# Reading substitutions in a minibinder against a YdhG-like protein

The binder covered a patch of strands and loops on its target, a bacterial YdhG-like domain-containing protein. This surface combined nonpolar side chains, including a tryptophan, a phenylalanine and a methionine, with polar groups and many lysines.

Target sequence: MSQNPDVDAWMSAYDNPQKDLVQAVRMAILQADDRVAECIKWQAPTFTYKGNIASFFPKAKKHASLMFHKGAEIPGDFPSLEGDGKEARSMKFADLEDLAAKREELETIILAWIEMKG

The starting binder, 63 residues forming two helices: SKEKEEKEIEKYEFLIEDLKILLKEIKKYLKLLKAGNIEKAKESLEEVKEFYRYIVIVYKELD

Predicted complex (target, then binder):
Amino acid sequence: MSQNPDVDAWMSAYDNPQKDLVQAVRMAILQADDRVAECIKWQAPTFTYKGNIASFFPKAKKHASLMFHKGAEIPGDFPSLEGDGKEARSMKFADLEDLAAKREELETIILAWIEMKG
Amino acid sequence: SKEKEEKEIEKYEFLIEDLKILLKEIKKYLKLLKAGNIEKAKESLEEVKEFYRYIVIVYKELD
């Protein structure tokens, strides 16, 4: 577990309907692999392993929303990664049930990133 | 409505803060480049590009 006190403080101050879901997604990402680190970048929790993996979009009120900065480059077939740009992809979670349904996919994405970066 | 206008103001105030952060990161890149610290400058430029992309995507979706 690579919890960063700066992100803990950010989460404590986070005033958004999705606060608990964002925390659950955060934990799922950190639990996917101990090599994943976290920090605050651009006013948002950001997950890293030899580069930026994903950042939350903290203003979203209907979903816990992640932007995978280089999501298009991650090897694999990931139906929940949305977007048509050359680099970035989004992944959204509507609630805890949706997170549970997508958890294995999320973990596979994280592990595929780590594998790609070596 | 009044609530819609207040959300619009908040969105652009948040955008201004992100743009200030982006400007700071661009200045960091330039400082590293002028110092001849080429490898650190490359890393800094990648951060600038990623943050610019983040801003474009995030604030495009707020409409």

Every structure and outcome here was computed, not measured in an assay.

## 1. I21->K

Binder I21, in helix 1, rested against target W42 and Q43. Carrying I21->K, the modelled complex appeared about as stable as the starting design, which remained the current lead. The lysine touched Q43 but not W42, suggesting that this contact with the tryptophan was dispensable.

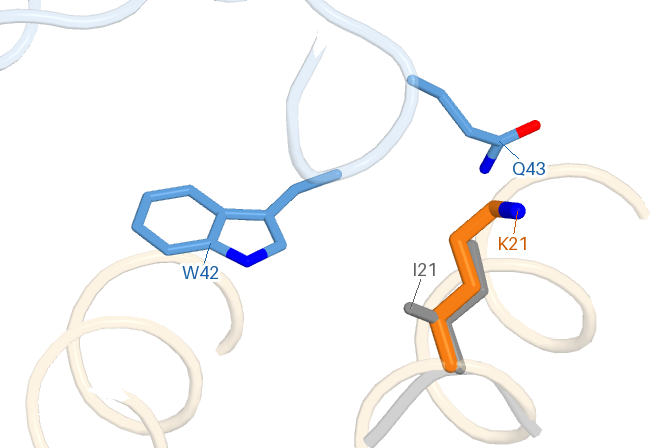
I21->K beside target W42 and Q43, with the old side chain gray, the new one orange and target residues blue. Throughout, dashed lines are the polar contacts of just the one model drawn; the description keeps to bonds found in a majority of the models.

## 2. Y54->R

In helix 2, binder Y54 touched target W42 and M67 and hydrogen-bonded to the backbone of target F56. With Y54->R, predicted stability stayed much as before, and the substitution was not kept. Arginine preserved the backbone bond and lay against target M67 and H69, while binder E50 gained contacts with W42 and H69, perhaps compensating for the lost ring.

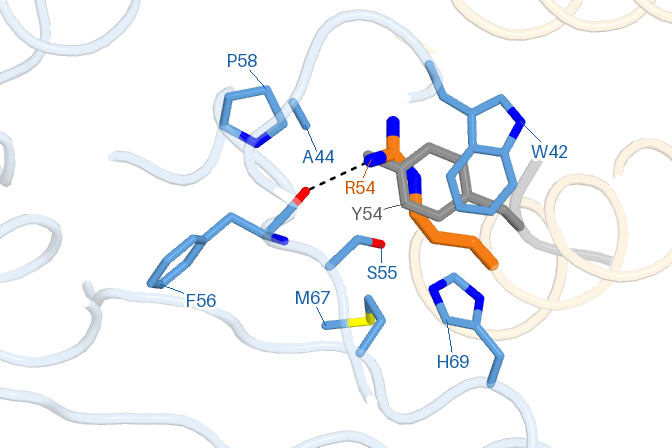
Y54->R among target W42, F56, M67 and H69.

## 3. E47->H

Binder E47, in helix 2, formed a salt bridge with target K41 and a hydrogen bond with target N52. The predicted interface for E47->H was worse than that of the current lead. The binder could not be placed reliably, so its new contacts were unknown. Histidine, being mostly neutral, probably made a poor partner for the lysine.

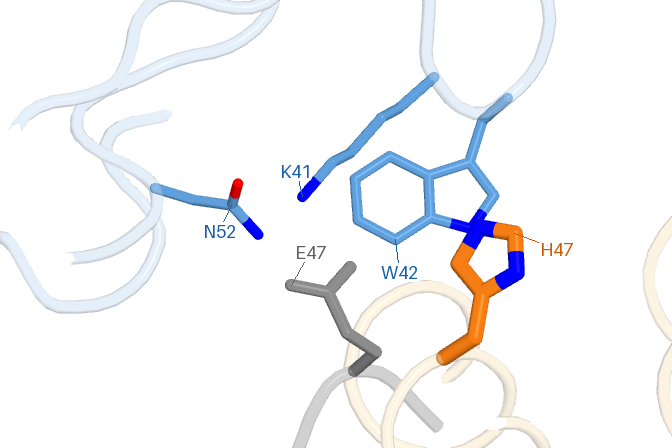
E47->H near target K41, W42 and N52.

## 4. F14->Y

The ring of binder F14, in helix 1, lay against target Q43 and K59. Carrying F14->Y, the modelled complex appeared as stable as the current lead, so phenylalanine stayed. Tyrosine retained both contacts and added a hydrogen bond to the Q43 backbone, which may only have repaid the cost of taking its hydroxyl out of water.

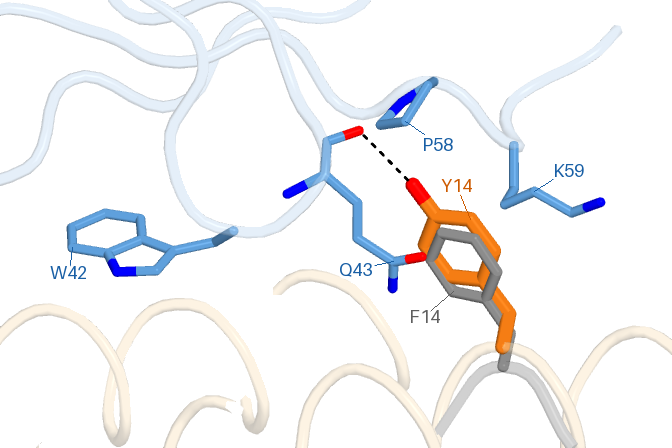
F14->Y beside target Q43 and K59.

## 5. E50->I/F51->M

In helix 2, binder E50 touched and hydrogen-bonded to target N52, while binder F51 leaned on target W42. Owing to E50->I/F51->M, the complex was predicted to weaken. No dependable arrangement of the chains emerged. Losing the polar bond, the aromatic pairing or both could have been responsible.

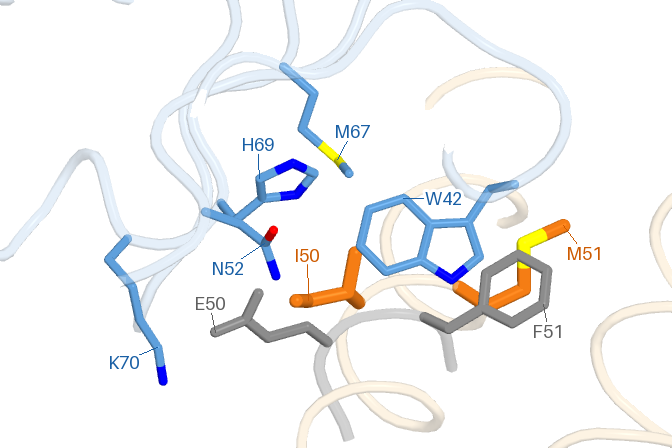
E50->I/F51->M near target W42, N52 and H69.

## 6. E47->D/L62->Y

Binder E47 engaged target K41 and N52, whereas binder L62, in the terminal loop, had no lasting target contact. The predicted interface for E47->D/L62->Y was far better than that of the current lead, and both substitutions were carried forward.

The shorter aspartate kept the salt bridge and hydrogen bond and also touched target W42, while the tyrosine settled against target F57. Elsewhere, binder E17 and D18 formed salt bridges with target K59, and binder E50 reached target H69. A closer-fitting acid and a new aromatic contact were both plausible contributors, but neither substitution was tested alone.

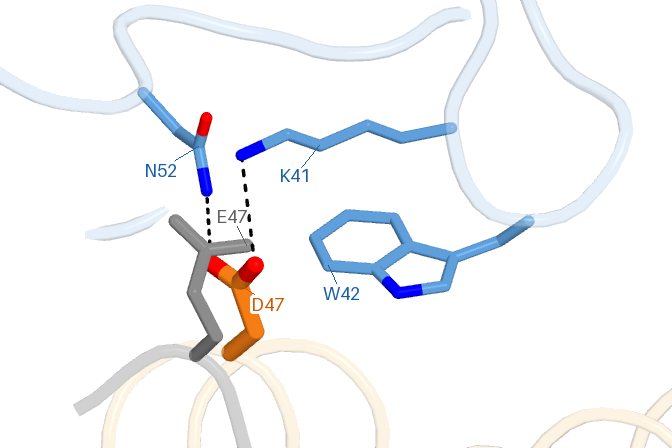
E47->D beside target K41, W42 and N52.

## 7. F14->D

Binder F14 now rested on target K59. Carrying F14->D, the modelled complex appeared less stable than the current lead. Aspartate still touched K59 but formed no salt bridge, and binder Y54 lost its packing against target F56. A broad ring apparently suited the lysine's hydrocarbon stem better than a small acid did.

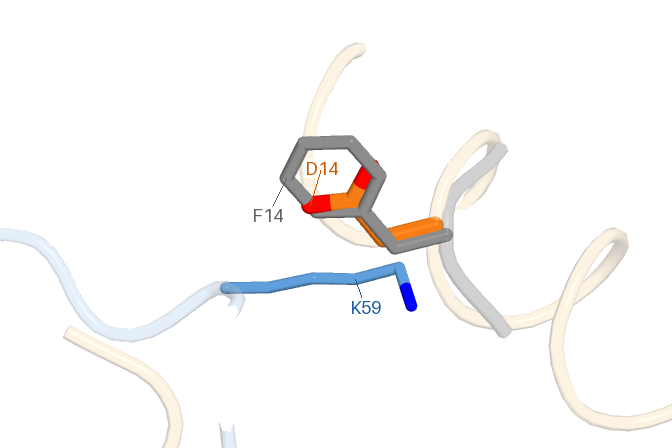
F14->D beside target K59.

## 8. R53->H/Y62->V

Binder R53, in helix 2, touched target E87 and sat near the like charge of target K70; binder Y62 lay on target F57. Owing to R53->H/Y62->V, the complex was predicted to weaken greatly. Its geometry was too uncertain to assign contacts. Removing the tyrosine ring may have mattered, but the histidine's effect could not be separated.

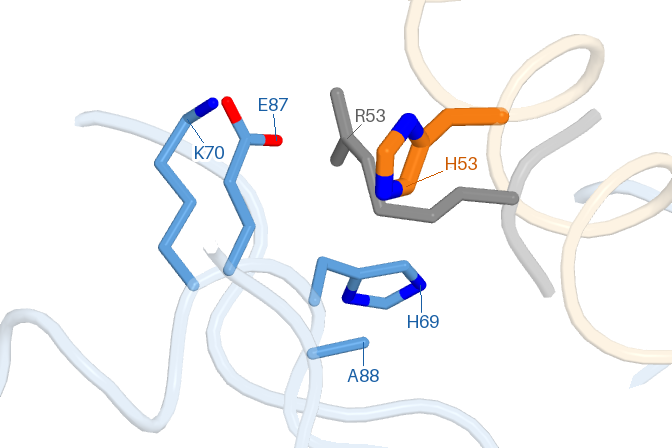
R53->H near target K70 and E87.

## 9. Y54->M

Binder Y54 packed against target F56, F57 and M67 and still hydrogen-bonded to the F56 backbone. For Y54->M, the predicted interface was better, and this variant became the current lead. Methionine gave up the hydrogen bond but kept contact with F57 and M67. Binder E17, D47 and E50 gained packing against target K59, K41 and W42, respectively, so a flexible nonpolar side chain may have let both helices settle more snugly.

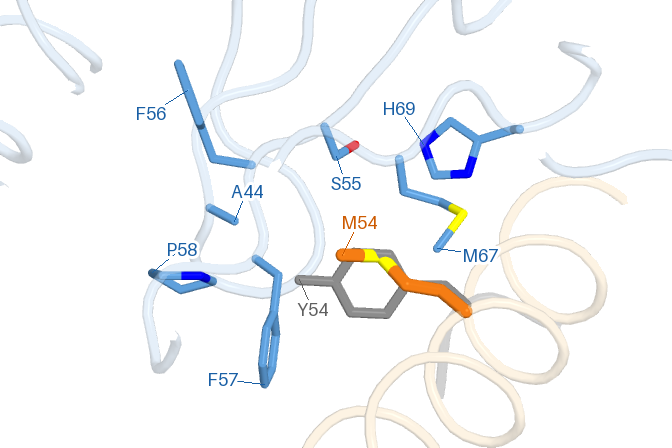
Y54->M among target F56, F57 and M67.

## 10. F14->V

In the current lead, binder F14 spanned target K59 and K61. Carrying F14->V, the modelled complex appeared far less stable. Valine reached only K59, binder E17 lost its packing and salt bridge with that lysine, and binder Y59 left target F57. New contacts from binder M54 and I57 did not compensate. Together with the tyrosine and aspartate variants, this suggested that position 14 needed a large ring.

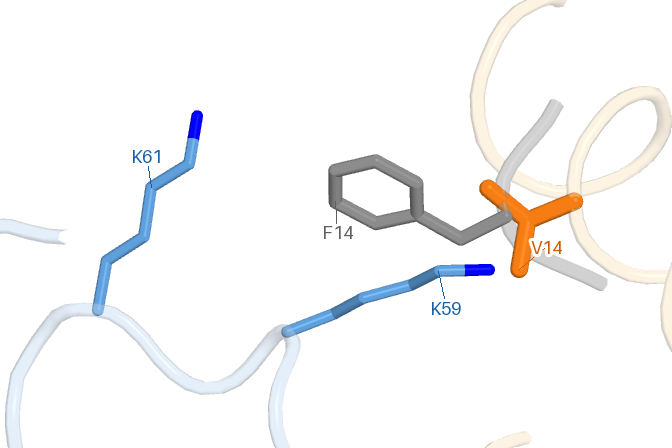
F14->V beside target K59 and K61.

## 11. E25->P

Binder E25, in helix 1, lay against target W42. Owing to E25->P, predicted binding weakened sharply. Proline made no persistent target contact, and binder D47 lost its links to target K41 and N52, although a salt bridge appeared between binder K60 and target D84. Lacking a backbone amide hydrogen, proline may have distorted the helix and shifted the binder.

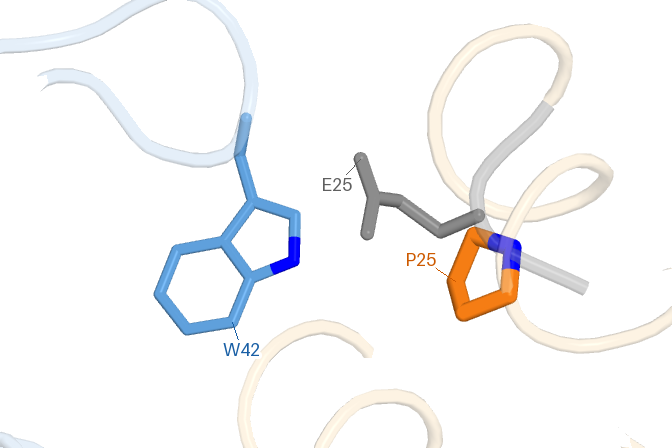
E25->P near target W42.

## 12. E25->F

The same binder glutamate, resting on target W42, was next replaced by phenylalanine. The predicted interface for E25->F was far worse than that of the current lead. The ring touched target K41 and W42, and binder I57 reached target A88, while binder R53 lost a salt bridge with target E87. These contacts did not readily explain so large a drop. Both substitutions at position 25 removed a negative charge, which may have mattered on this lysine-rich surface.

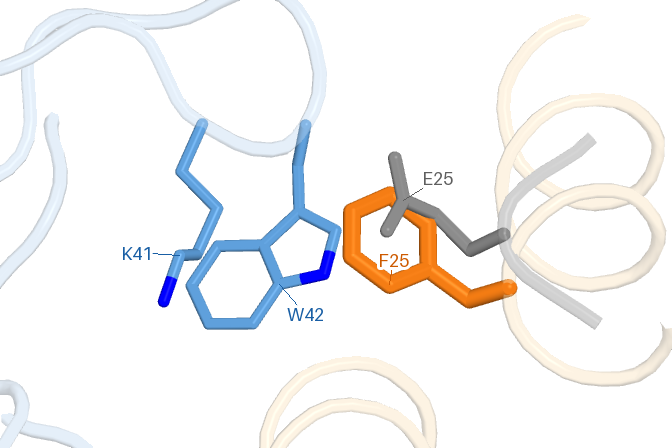
E25->F beside target K41 and W42.

## 13. D47->V

Binder D47 touched target K41 and W42, with a salt bridge to the lysine and a hydrogen bond to target N52. Carrying D47->V, the modelled complex appeared far less stable than the current lead. No trustworthy placement was obtained. Valine's side chain can make neither polar interaction, and, as with histidine, the result pointed to a need for an acid here.

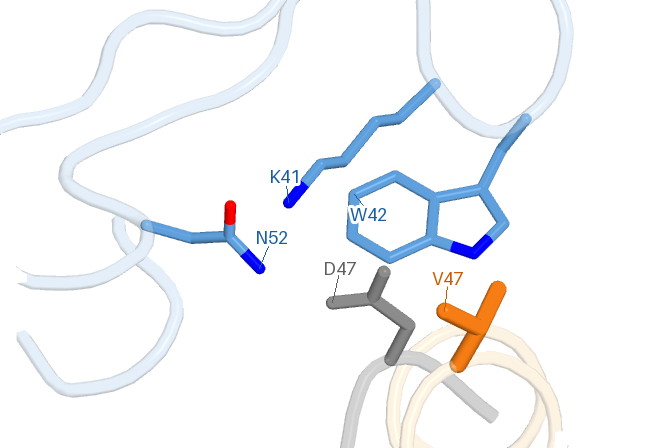
D47->V near target K41, W42 and N52.

## 14. R53->I

Binder R53 packed and formed a salt bridge with target E87, while lying close to positively charged target K70. Owing to R53->I, the complex was predicted to strengthen, and the variant became the current lead. Isoleucine only grazed target E87 and A88, so relief of repulsion from K70 seemed a likelier reason than new packing.

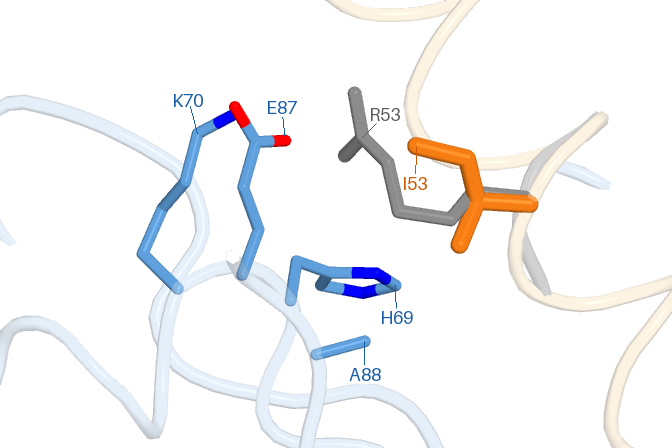
R53->I near target K70, E87 and A88.

## 15. F51->W/E61->Q

Binder F51 leaned on target W42, and binder E61, in the terminal loop, formed a salt bridge with target K92. The predicted interface for F51->W/E61->Q was far worse than that of the current lead. The binder's position was left uncertain. Crowding by the larger ring, loss of the charge pair or both might have been the cause.

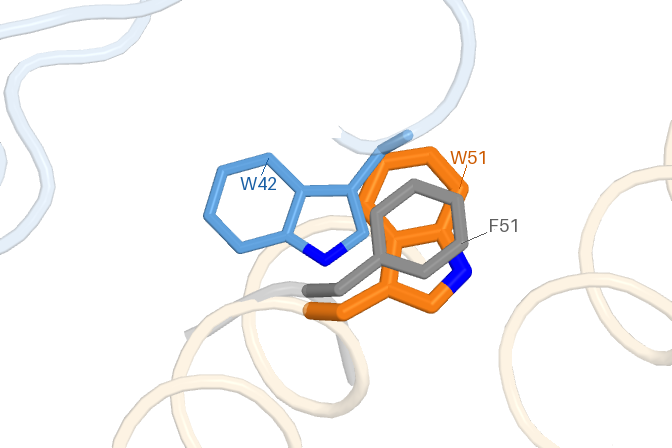
F51->W beside target W42.

## 16. D18->N

Binder D18, in helix 1, met target K59 through packing and a salt bridge. Carrying D18->N, the modelled complex appeared far less stable than the current lead. Asparagine held no consistent target contact, and the salt bridges from binder E10 to target K61 and binder E17 to target K59 also vanished. Since asparagine resembles aspartate in size, the charge had probably helped hold this stretch of helix against the target.

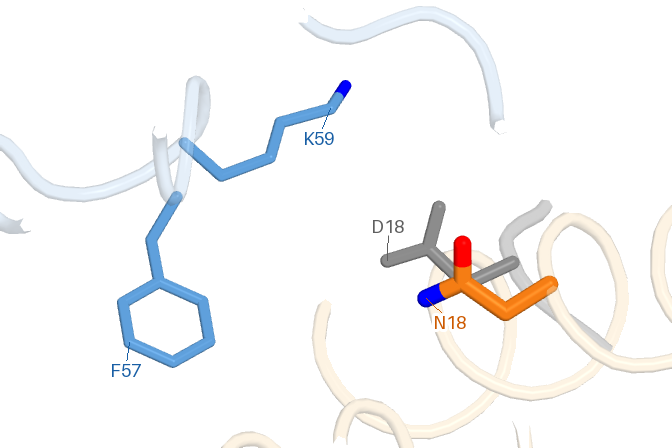
D18->N near target F57 and K59.

## The final design and what the target wanted

The best design overall came from trial 14 and carried E47->D/R53->I/Y54->M/L62->Y. Its interface was confidently predicted and ranked far above that of the start.

Final sequence: SKEKEEKEIEKYEFLIEDLKILLKEIKKYLKLLKAGNIEKAKESLEDVKEFYIMIVIVYKEYD

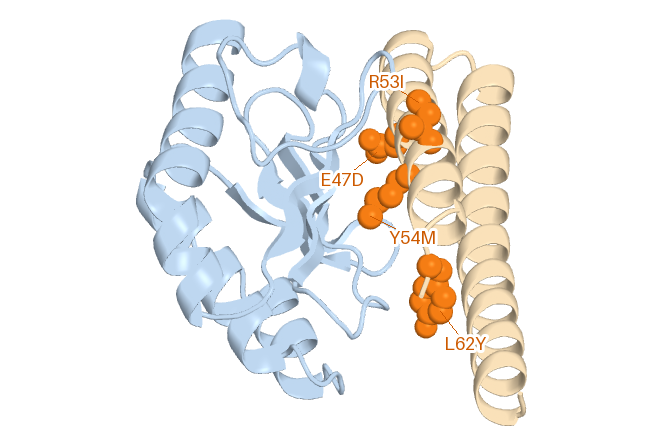
The final complex, with the target pale blue, the binder pale orange and side chains differing from the start as orange spheres.

The predictions favored acids facing the target's lysines, most clearly at binder position 47 against target K41 and N52, and at position 18 against target K59. They also favored an aromatic ring at binder position 14, along target K59 and K61, and glutamate at 25, beside target W42. Methionine suited binder position 54, over target F57 and M67, and uncharged isoleucine suited 53, near target K70. Support for binder E50, F51, E61 and Y62 was less direct, since these changed only in paired substitutions.

The changes to avoid, on these predictions, were removing the charge at binder position 18 or 47, shrinking the ring at 14, and placing proline or phenylalanine at 25.